# Designing a minibinder against a Jannaschia Lrp/AsnC domain

The target is the Lrp/AsnC ligand binding domain-containing protein from Jannaschia.

Target sequence: MHCVFVQIRCRPGTTYAVADAIVLREIHSELYSTSGEFDLLMKLYIPEGADTGRFINDNLLDIDGIERTFTTITFNTF

Starting binder: MSLEEAFRAALQIVRYGEGKGVEATMPIPEDLNYHYIIFIEDGHLYIEIYRKGAEEPLKRARLSKDASANELINAGKRLYAEVNN

Predicted structure:
């Protein structure tokens, strides 16, 4: 199981609806509202053997309101 | 996870999310002064190499959106070799 972070930009006025949709899907480990270019920061764990792109896309990109995502792939935990 | 596994994951992420503003990034684990950003735009797969903290890439490569994971891996390695001469 490995960790990725996803920054999510939402259409104006949709951020809390998007966050609620993510919470209902129960895929995230942590989810935060943020400032700057992105509106939400999500931490999630990808199950060992899972297709990372499919796991993220099947659970995230059909949520209405998401305009952009920026996925950070990680290597080490300290 | 290996750098090769990270490239394969990045390719999956950007390919499945084509047209939806999806990008992927990863450090170079052997040299944390650099990182890659990978995305698909206008039917092409791009990989860019950045120095840490920079707003602009040092170099980029353009590949077919149908490029293999190995082609992406090789492009990434070439970019690092070119900036790290």
């Amino acid at each position: 199981m490995h960790c990725v972070f996803v920054q999510i930009r939402c259409r104006p006025g949709t951020t809390y609806a998007v966050a609620d949709a993510i919470v209902l899907r129960e895929i995230h480990s942590e989810l935060y509202s943020t400032s700057g270019e992105f509106d939400l920061l999500m931490k999630l764990y990808i199950p060992e053997g899972a297709d990372t792109g499919r796991f993220i896309n099947d659970n995230l990109l059909d949520i209405d309101g998401i305009e952009r995502t920026f996925t950070t792939i990680t290597f080490n935990t300290f | 996870m290996s750098l090769e596994e990270a490239f394969r994951a990045a390719l999956q992420i950007v390919r499945y999310g084509e047209g939806k503003g999806v990008e992927a990034t990863m450090p170079i684990p052997e040299d944390l002064n650099y990182h890659y950003i990978i995305f698909i735009e206008d039917g092409h797969l791009y990989i860019e190499i950045y120095r840490k903290g920079a707003e602009e890439p040092l170099k980029r490569a353009r590949l077919s959106k149908d490029a293999s994971a190995n082609e992406l891996i090789n492009a990434g390695k070439r970019l690092y070799a070119e900036v790290n001469n």

All structures and outcomes here come from a prediction model, and real binding may differ.

## The first helix and first strand

Q: How does the starting design, our first incumbent, take A10L and G17V in its first helix with A24N in its first strand?

A: The mutant ranks far worse. The original small residues only graze the target, Ala10 at Ile73, Gly17 at Asn57 and Leu61, and Ala24 at Thr71. Larger ones may not fit, but the model cannot place this mutant reliably.

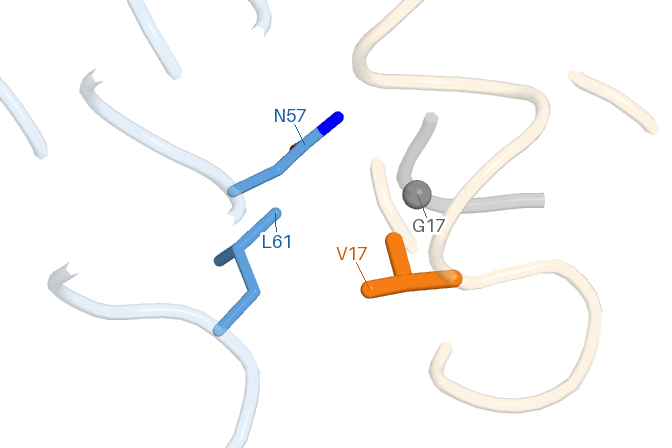
G17V near target Asn57 and Leu61, with the old side chain gray, the new one orange and target residues blue. Dashes in these pictures mark polar contacts in a single prediction; a bond that most other predictions lack is treated as absent in the text.

Q: What comes of M1N, I13Q and P27E?

A: Again the ranking is far worse, with no dependable placement. Binder Met1 had rested against target His2, Ile13 against Thr52, Ile56, Thr71 and Ile73, and Pro27 against Phe75. Polar replacements plausibly suit these largely nonpolar contacts poorly.

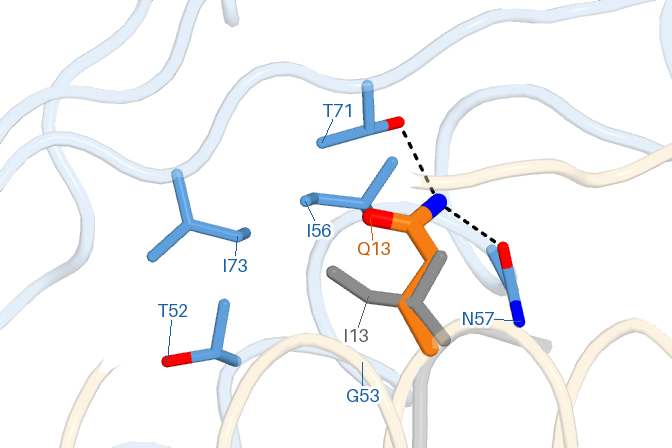
I13Q with target Thr52, Gly53, Ile56, Asn57, Thr71 and Ile73.

Q: What about E23D, P27S and I28M along the strand?

A: This mutant ranks better and becomes the incumbent. Binder Asp23 keeps the salt bridge to target Arg68 and the backbone hydrogen bonds to Thr69 and Thr71. Ser27 mostly lets go of target Phe75, and Met28 makes no lasting contact. Losing proline may help the strand, though the contacts show no clear gain.

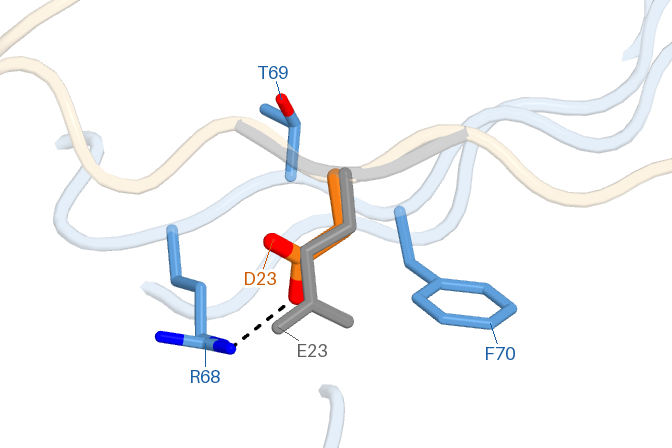
E23D with target Arg68, Thr69 and Phe70.

Q: How do Q12Y in the helix and M26A in the strand fare?

A: They rank far worse. Binder residue 12 moves from target Asp51 to Gly53 and Arg54, while Ala26 scarcely reaches Phe75, which methionine had covered. Binder Ile13 also loses target Thr52, Ile56 and Ile73, so thinner nonpolar packing may be responsible.

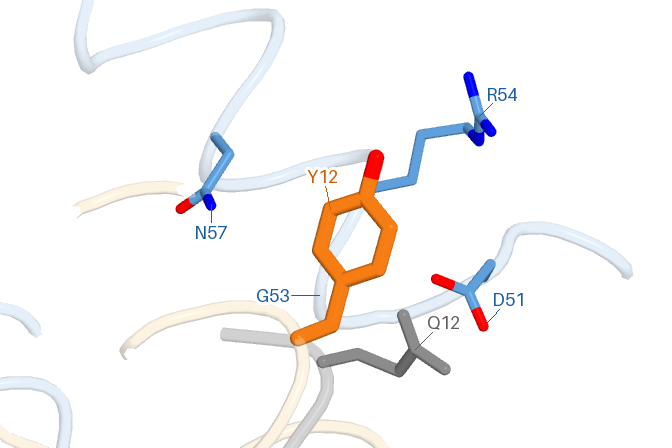
Q12Y with target Asp51, Gly53, Arg54 and Asn57.

Q: And A10V and Y16W in the helix, with the reversal D23E?

A: The result ranks worse. Binder Val10 reaches target Ile73, but Ile13 loses it. Trp16 keeps tyrosine's partners, target Gly53, Arg54 and Asn57, and Glu23 keeps aspartate's. Such similar contacts leave the decline unexplained.

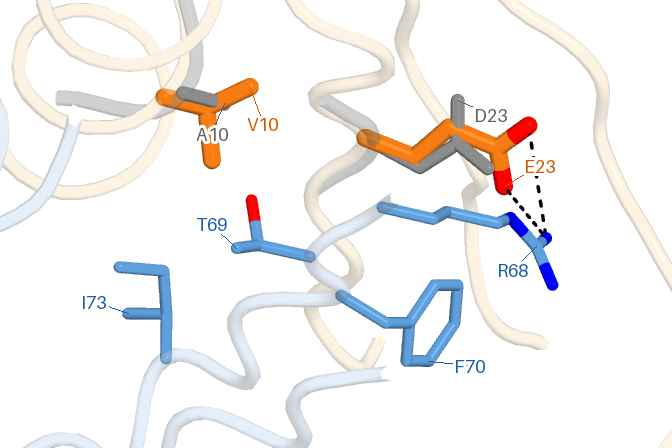
D23E and A10V with target Arg68, Thr69, Phe70 and Ile73.

Q: Where do Y16S, the loop replacement G21S, and T25V leave the design?

A: Ranking worse than the incumbent. Binder Ser16 hydrogen bonds to target Asn57 but gives up Gly53 and Arg54. Ser21 adds a backbone bond to target Glu67, and Val25 preserves threonine's contacts with Phe70 through Ile73. The lost aromatic surface may outweigh the new bonds.

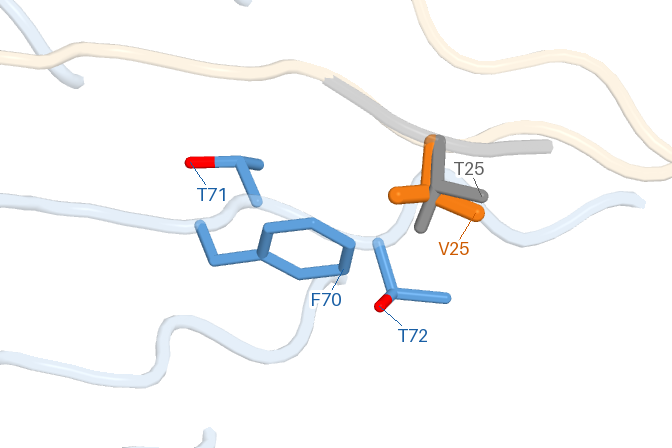
T25V with target Phe70, Thr71 and Thr72.

## Around the paired strands

Q: What follows from R15Q in the helix, P29T just past the first strand, and F39Y in the second strand?

A: The mutant ranks far better, and all its replacements carry forward. Binder residues 15 and 39 have no persistent target contact before or after, and Thr29 touches target Phe75 as proline did.

The binder shifts, however. Its Asp23 backbone now pairs with target Glu67 and Thr69, and Ser27 with Thr71 and Ile73. Binder Ile13 leaves target Thr52, Thr71 and Ile73, while Ala6 gains Ile73 and Tyr16 sits by Asp62. This new alignment may explain the improvement, but no single replacement can be credited.

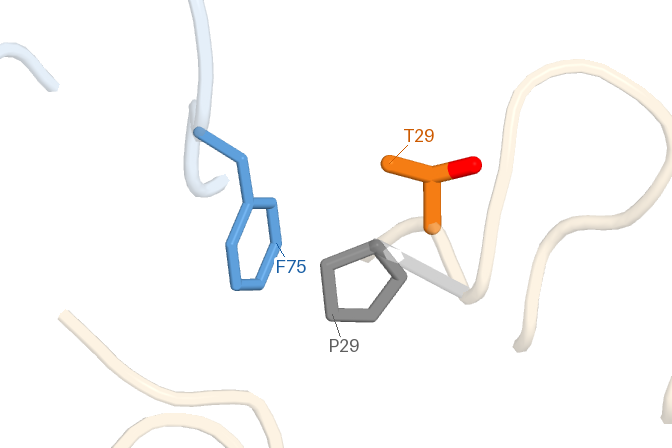
P29T near target Phe75, with the old binder overlaid on the new pose.

Q: How does the new incumbent respond to S2K near its N-terminus, I13L and S27T?

A: It ranks far worse with them. Binder residue 2 remains marginal, Leu13 keeps target Ile56 but trades Gly53 for Leu61, and Thr27 retains its backbone bonds while adding Thr72. Binder Met28 loses target Ile73. Side-chain shape may matter, but these modest changes hardly explain the fall.

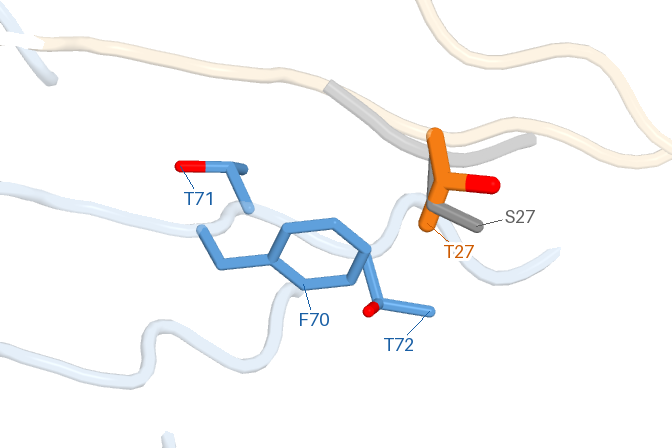
S27T with target Phe70, Thr71 and Thr72.

Q: What happens with G17F and D23R?

A: The pair ranks far worse. Binder Phe17 reaches target Leu60 and Leu61, where glycine only brushed Leu61. Arg23 keeps the backbone pairing but cannot form a salt bridge with target Arg68. Binder Tyr16 and Lys20 also lose their bonds to target Asp62. The added nonpolar contact apparently cannot compensate.

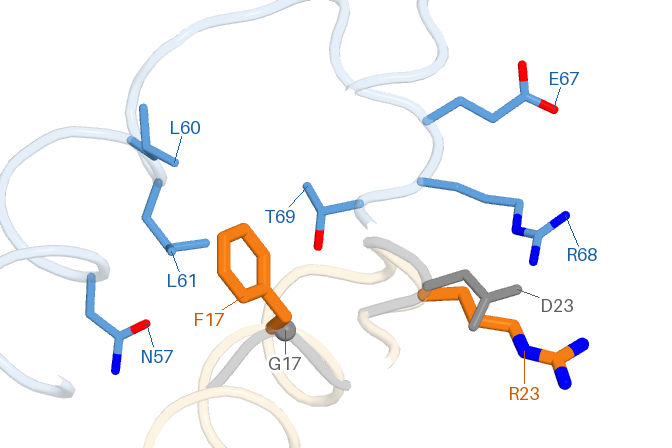
D23R and G17F with target Asn57, Leu60, Leu61, Glu67, Arg68 and Thr69.

Q: How do the helix replacements L3R and Y16R fare alongside G21M?

A: Far worse is how they rank. Binder Arg16 gives up tyrosine's contacts with target Leu61 and Asp62, pairing with Asp58 but approaching the like-charged Arg54. Residue 3 stays peripheral. Met21 gains backbone bonds to target Glu67 and Thr69, while binder Asp23 loses Glu67 and Lys20 its Asp62 salt bridge. Losing the hold on Asp62 may be costly.

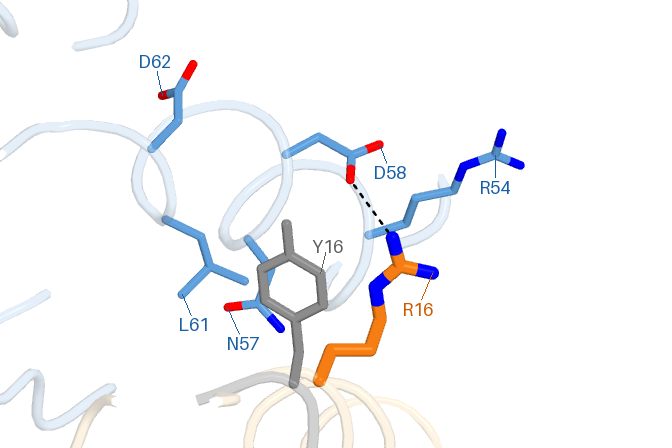
Y16R with target Arg54, Asn57, Asp58, Leu61 and Asp62.

Q: What about A9N in the helix, V22A in the loop and S27F in the strand?

A: This combination ranks far worse. Binder Asn9 adds a hydrogen bond to its existing neighbor, target Thr52, but Ala22 loses valine's contact with Ile66. Phe27 lies against target Ile73 and Phe75 without serine's backbone bonds, suggesting that the strand pairing has frayed.

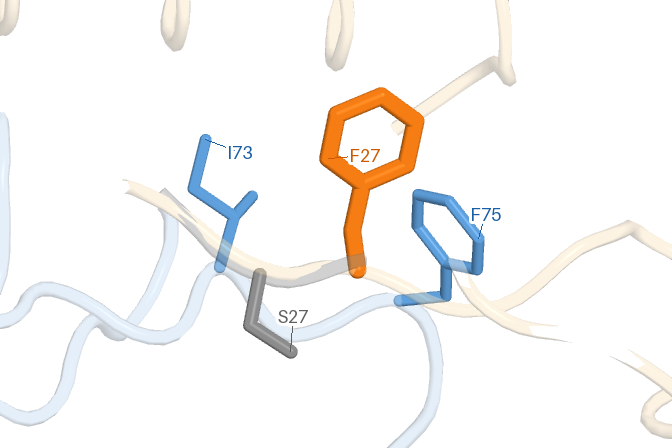
S27F with target Ile73 and Phe75, the old binder overlaid on the new pose.

Q: And G21A, D23L and S27N?

A: These also rank far worse. The binder shifts, and its Leu23 pairs with target Thr69 and Thr71, as in the starting alignment, without the Arg68 salt bridge. Asn27 exchanges backbone pairing for contact with target Phe75, and Ala21 adds little. The slipped strand is a plausible cause.

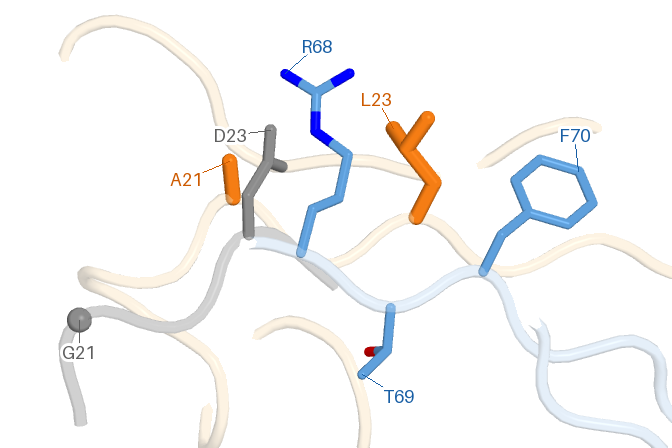
D23L and G21A with target Arg68, Thr69 and Phe70, the old binder overlaid on the new pose.

## The helix face and its flanking loops

Q: How does a mutant with M1Q, Q12S and T25S compare?

A: It ranks worse. The new binder side chains all make hydrogen bonds, Gln1 to target His2 and Thr52, Ser12 to Asn57, and Ser25 to the Thr69 backbone. Yet residue 12 loses target Gly53, residue 25 loses Phe70, and binder Met28 leaves Ile73 and Phae75's side of the strand, Phe75 included. Close packing seems to matter more here than extra polar bonds.

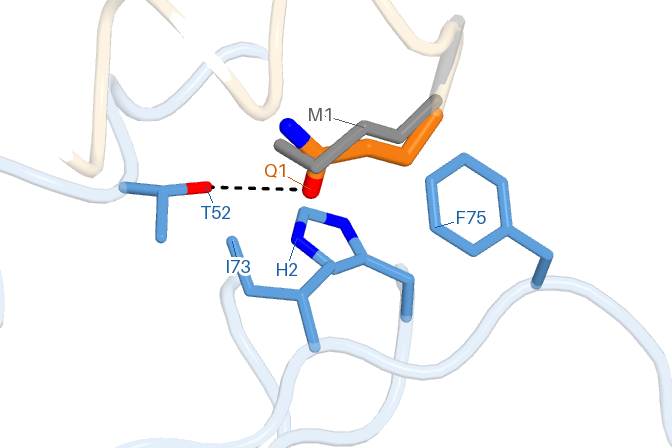
M1Q with target His2, Thr52, Ile73 and Phe75.

Q: What do Q12R and T29S bring?

A: The mutant ranks better and takes over as incumbent. Binder Arg12 keeps glutamine's contacts with target Gly53 and Asn57 and adds a salt bridge to Asp51, though it also lies against the positive Arg54. Ser29 largely releases target Phe75, which binder Glu30 now touches. The salt bridge may help, but neither replacement is tested alone.

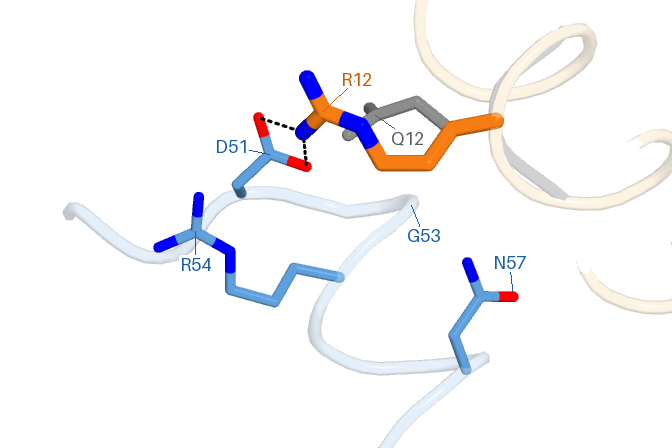
Q12R with target Asp51, Gly53, Arg54 and Asn57.

Q: What is the effect of V22F and T25K?

A: A far worse ranking. Binder Phe22 spreads beyond target Ile66 to Leu61 and Glu67, and Lys25 keeps threonine's contacts. Meanwhile, binder Tyr16 and Lys20 lose their bonds to target Asp62, and Glu30 leaves Phe75. The bulky ring may disturb the neighboring helix end.

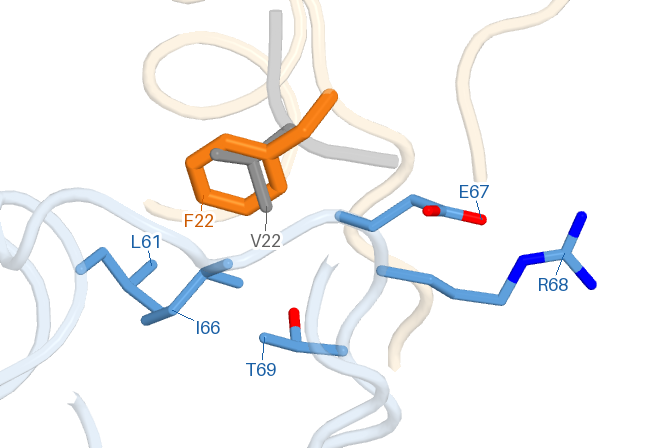
V22F with target Leu61, Ile66, Glu67, Arg68 and Thr69.

Q: How do A9G, R12F and the loop replacement E30H fare?

A: Together they rank far worse. Binder Gly9 loses alanine's contact with target Thr52, and glycine tends to destabilize helices. Phe12 still meets target Gly53 and Arg54 but has no charge for Asp51. His30 keeps target Phe75, while binder Val22 loses Ile66. Any of these losses could contribute.

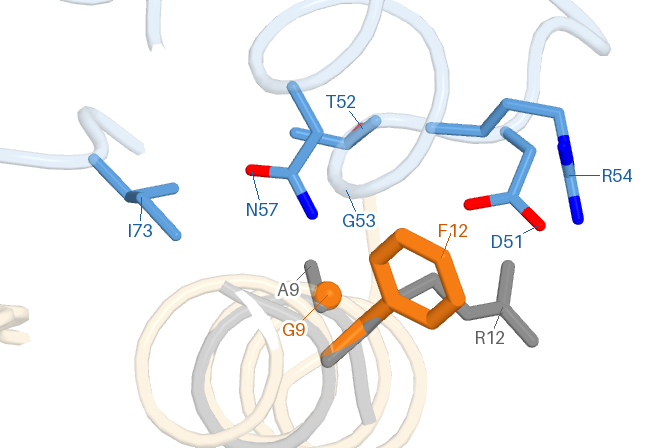
R12F and A9G with target Asp51, Thr52, Gly53, Arg54, Asn57 and Ile73.

Q: What comes of I13T, D23Y and the loop replacement L32F?

A: The mutant ranks far worse, and the binder shifts. Its Thr13 leaves target Gly53 and Ile56 for Thr71, and Phe32 loses leucine's faint touch on Phe78. Tyr23 lies against target Arg68 without a salt bridge and pairs with Thr69 and Thr71. As with Leu23, the strand appears to slip toward its starting alignment.

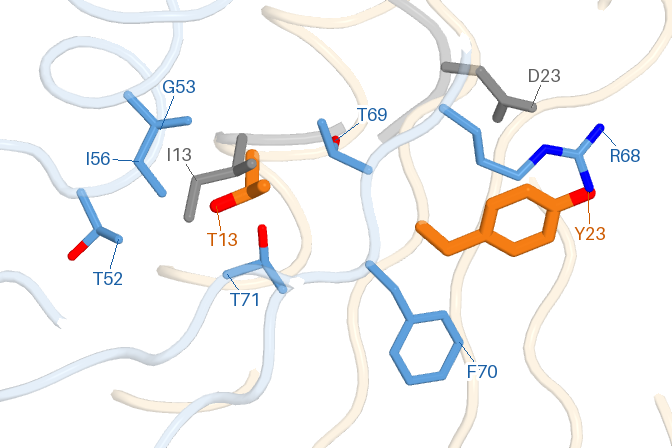
D23Y and I13T with target Thr52, Gly53, Ile56, Arg68, Thr69, Phe70 and Thr71, the old binder overlaid on the new pose.

## The whole interface

The best design carries Q12R, R15Q, E23D, P27S, I28M, P29S and F39Y. It ranks far better than the start, with a confidently predicted interface.

Final binder: MSLEEAFRAALRIVQYGEGKGVDATMSMSEDLNYHYIIYIEDGHLYIEIYRKGAEEPLKRARLSKDASANELINAGKRLYAEVNN

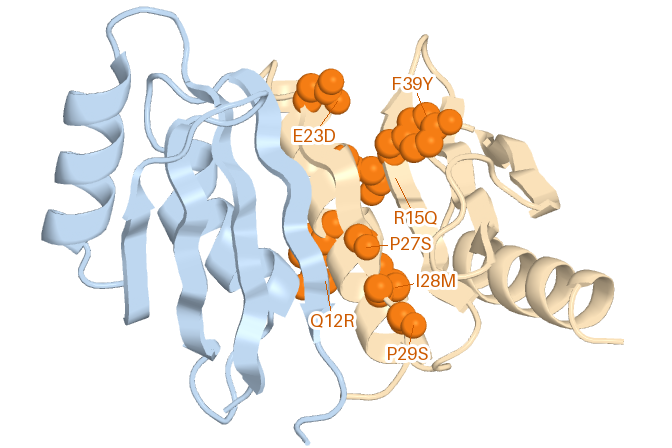
The final complex, target pale blue and binder pale orange, with side chains that differ from the start as orange spheres.

Replacements were always combined, so preferences at single positions remain inferences. The predictions favor a binder strand paired along target Glu67 to Ile73, with acidic Asp23 facing Arg68, Thr25 and small Ser27 against Phe70, and nonpolar Met26 and Met28 around Ile73.

On the helix, they favor small Ala9 against target Thr52, positive Arg12 by Asp51, and nonpolar Ile13 against Ile56. Binder Tyr16 and Lys20 bond to target Asp62, and nearby Val22 fits against Ile66.

They disfavor mutants that lose the acid at binder position 23, enlarge Gly17 or Ser27, put an aromatic ring at 12 or 22, or trade close packing for extra hydrogen bonds.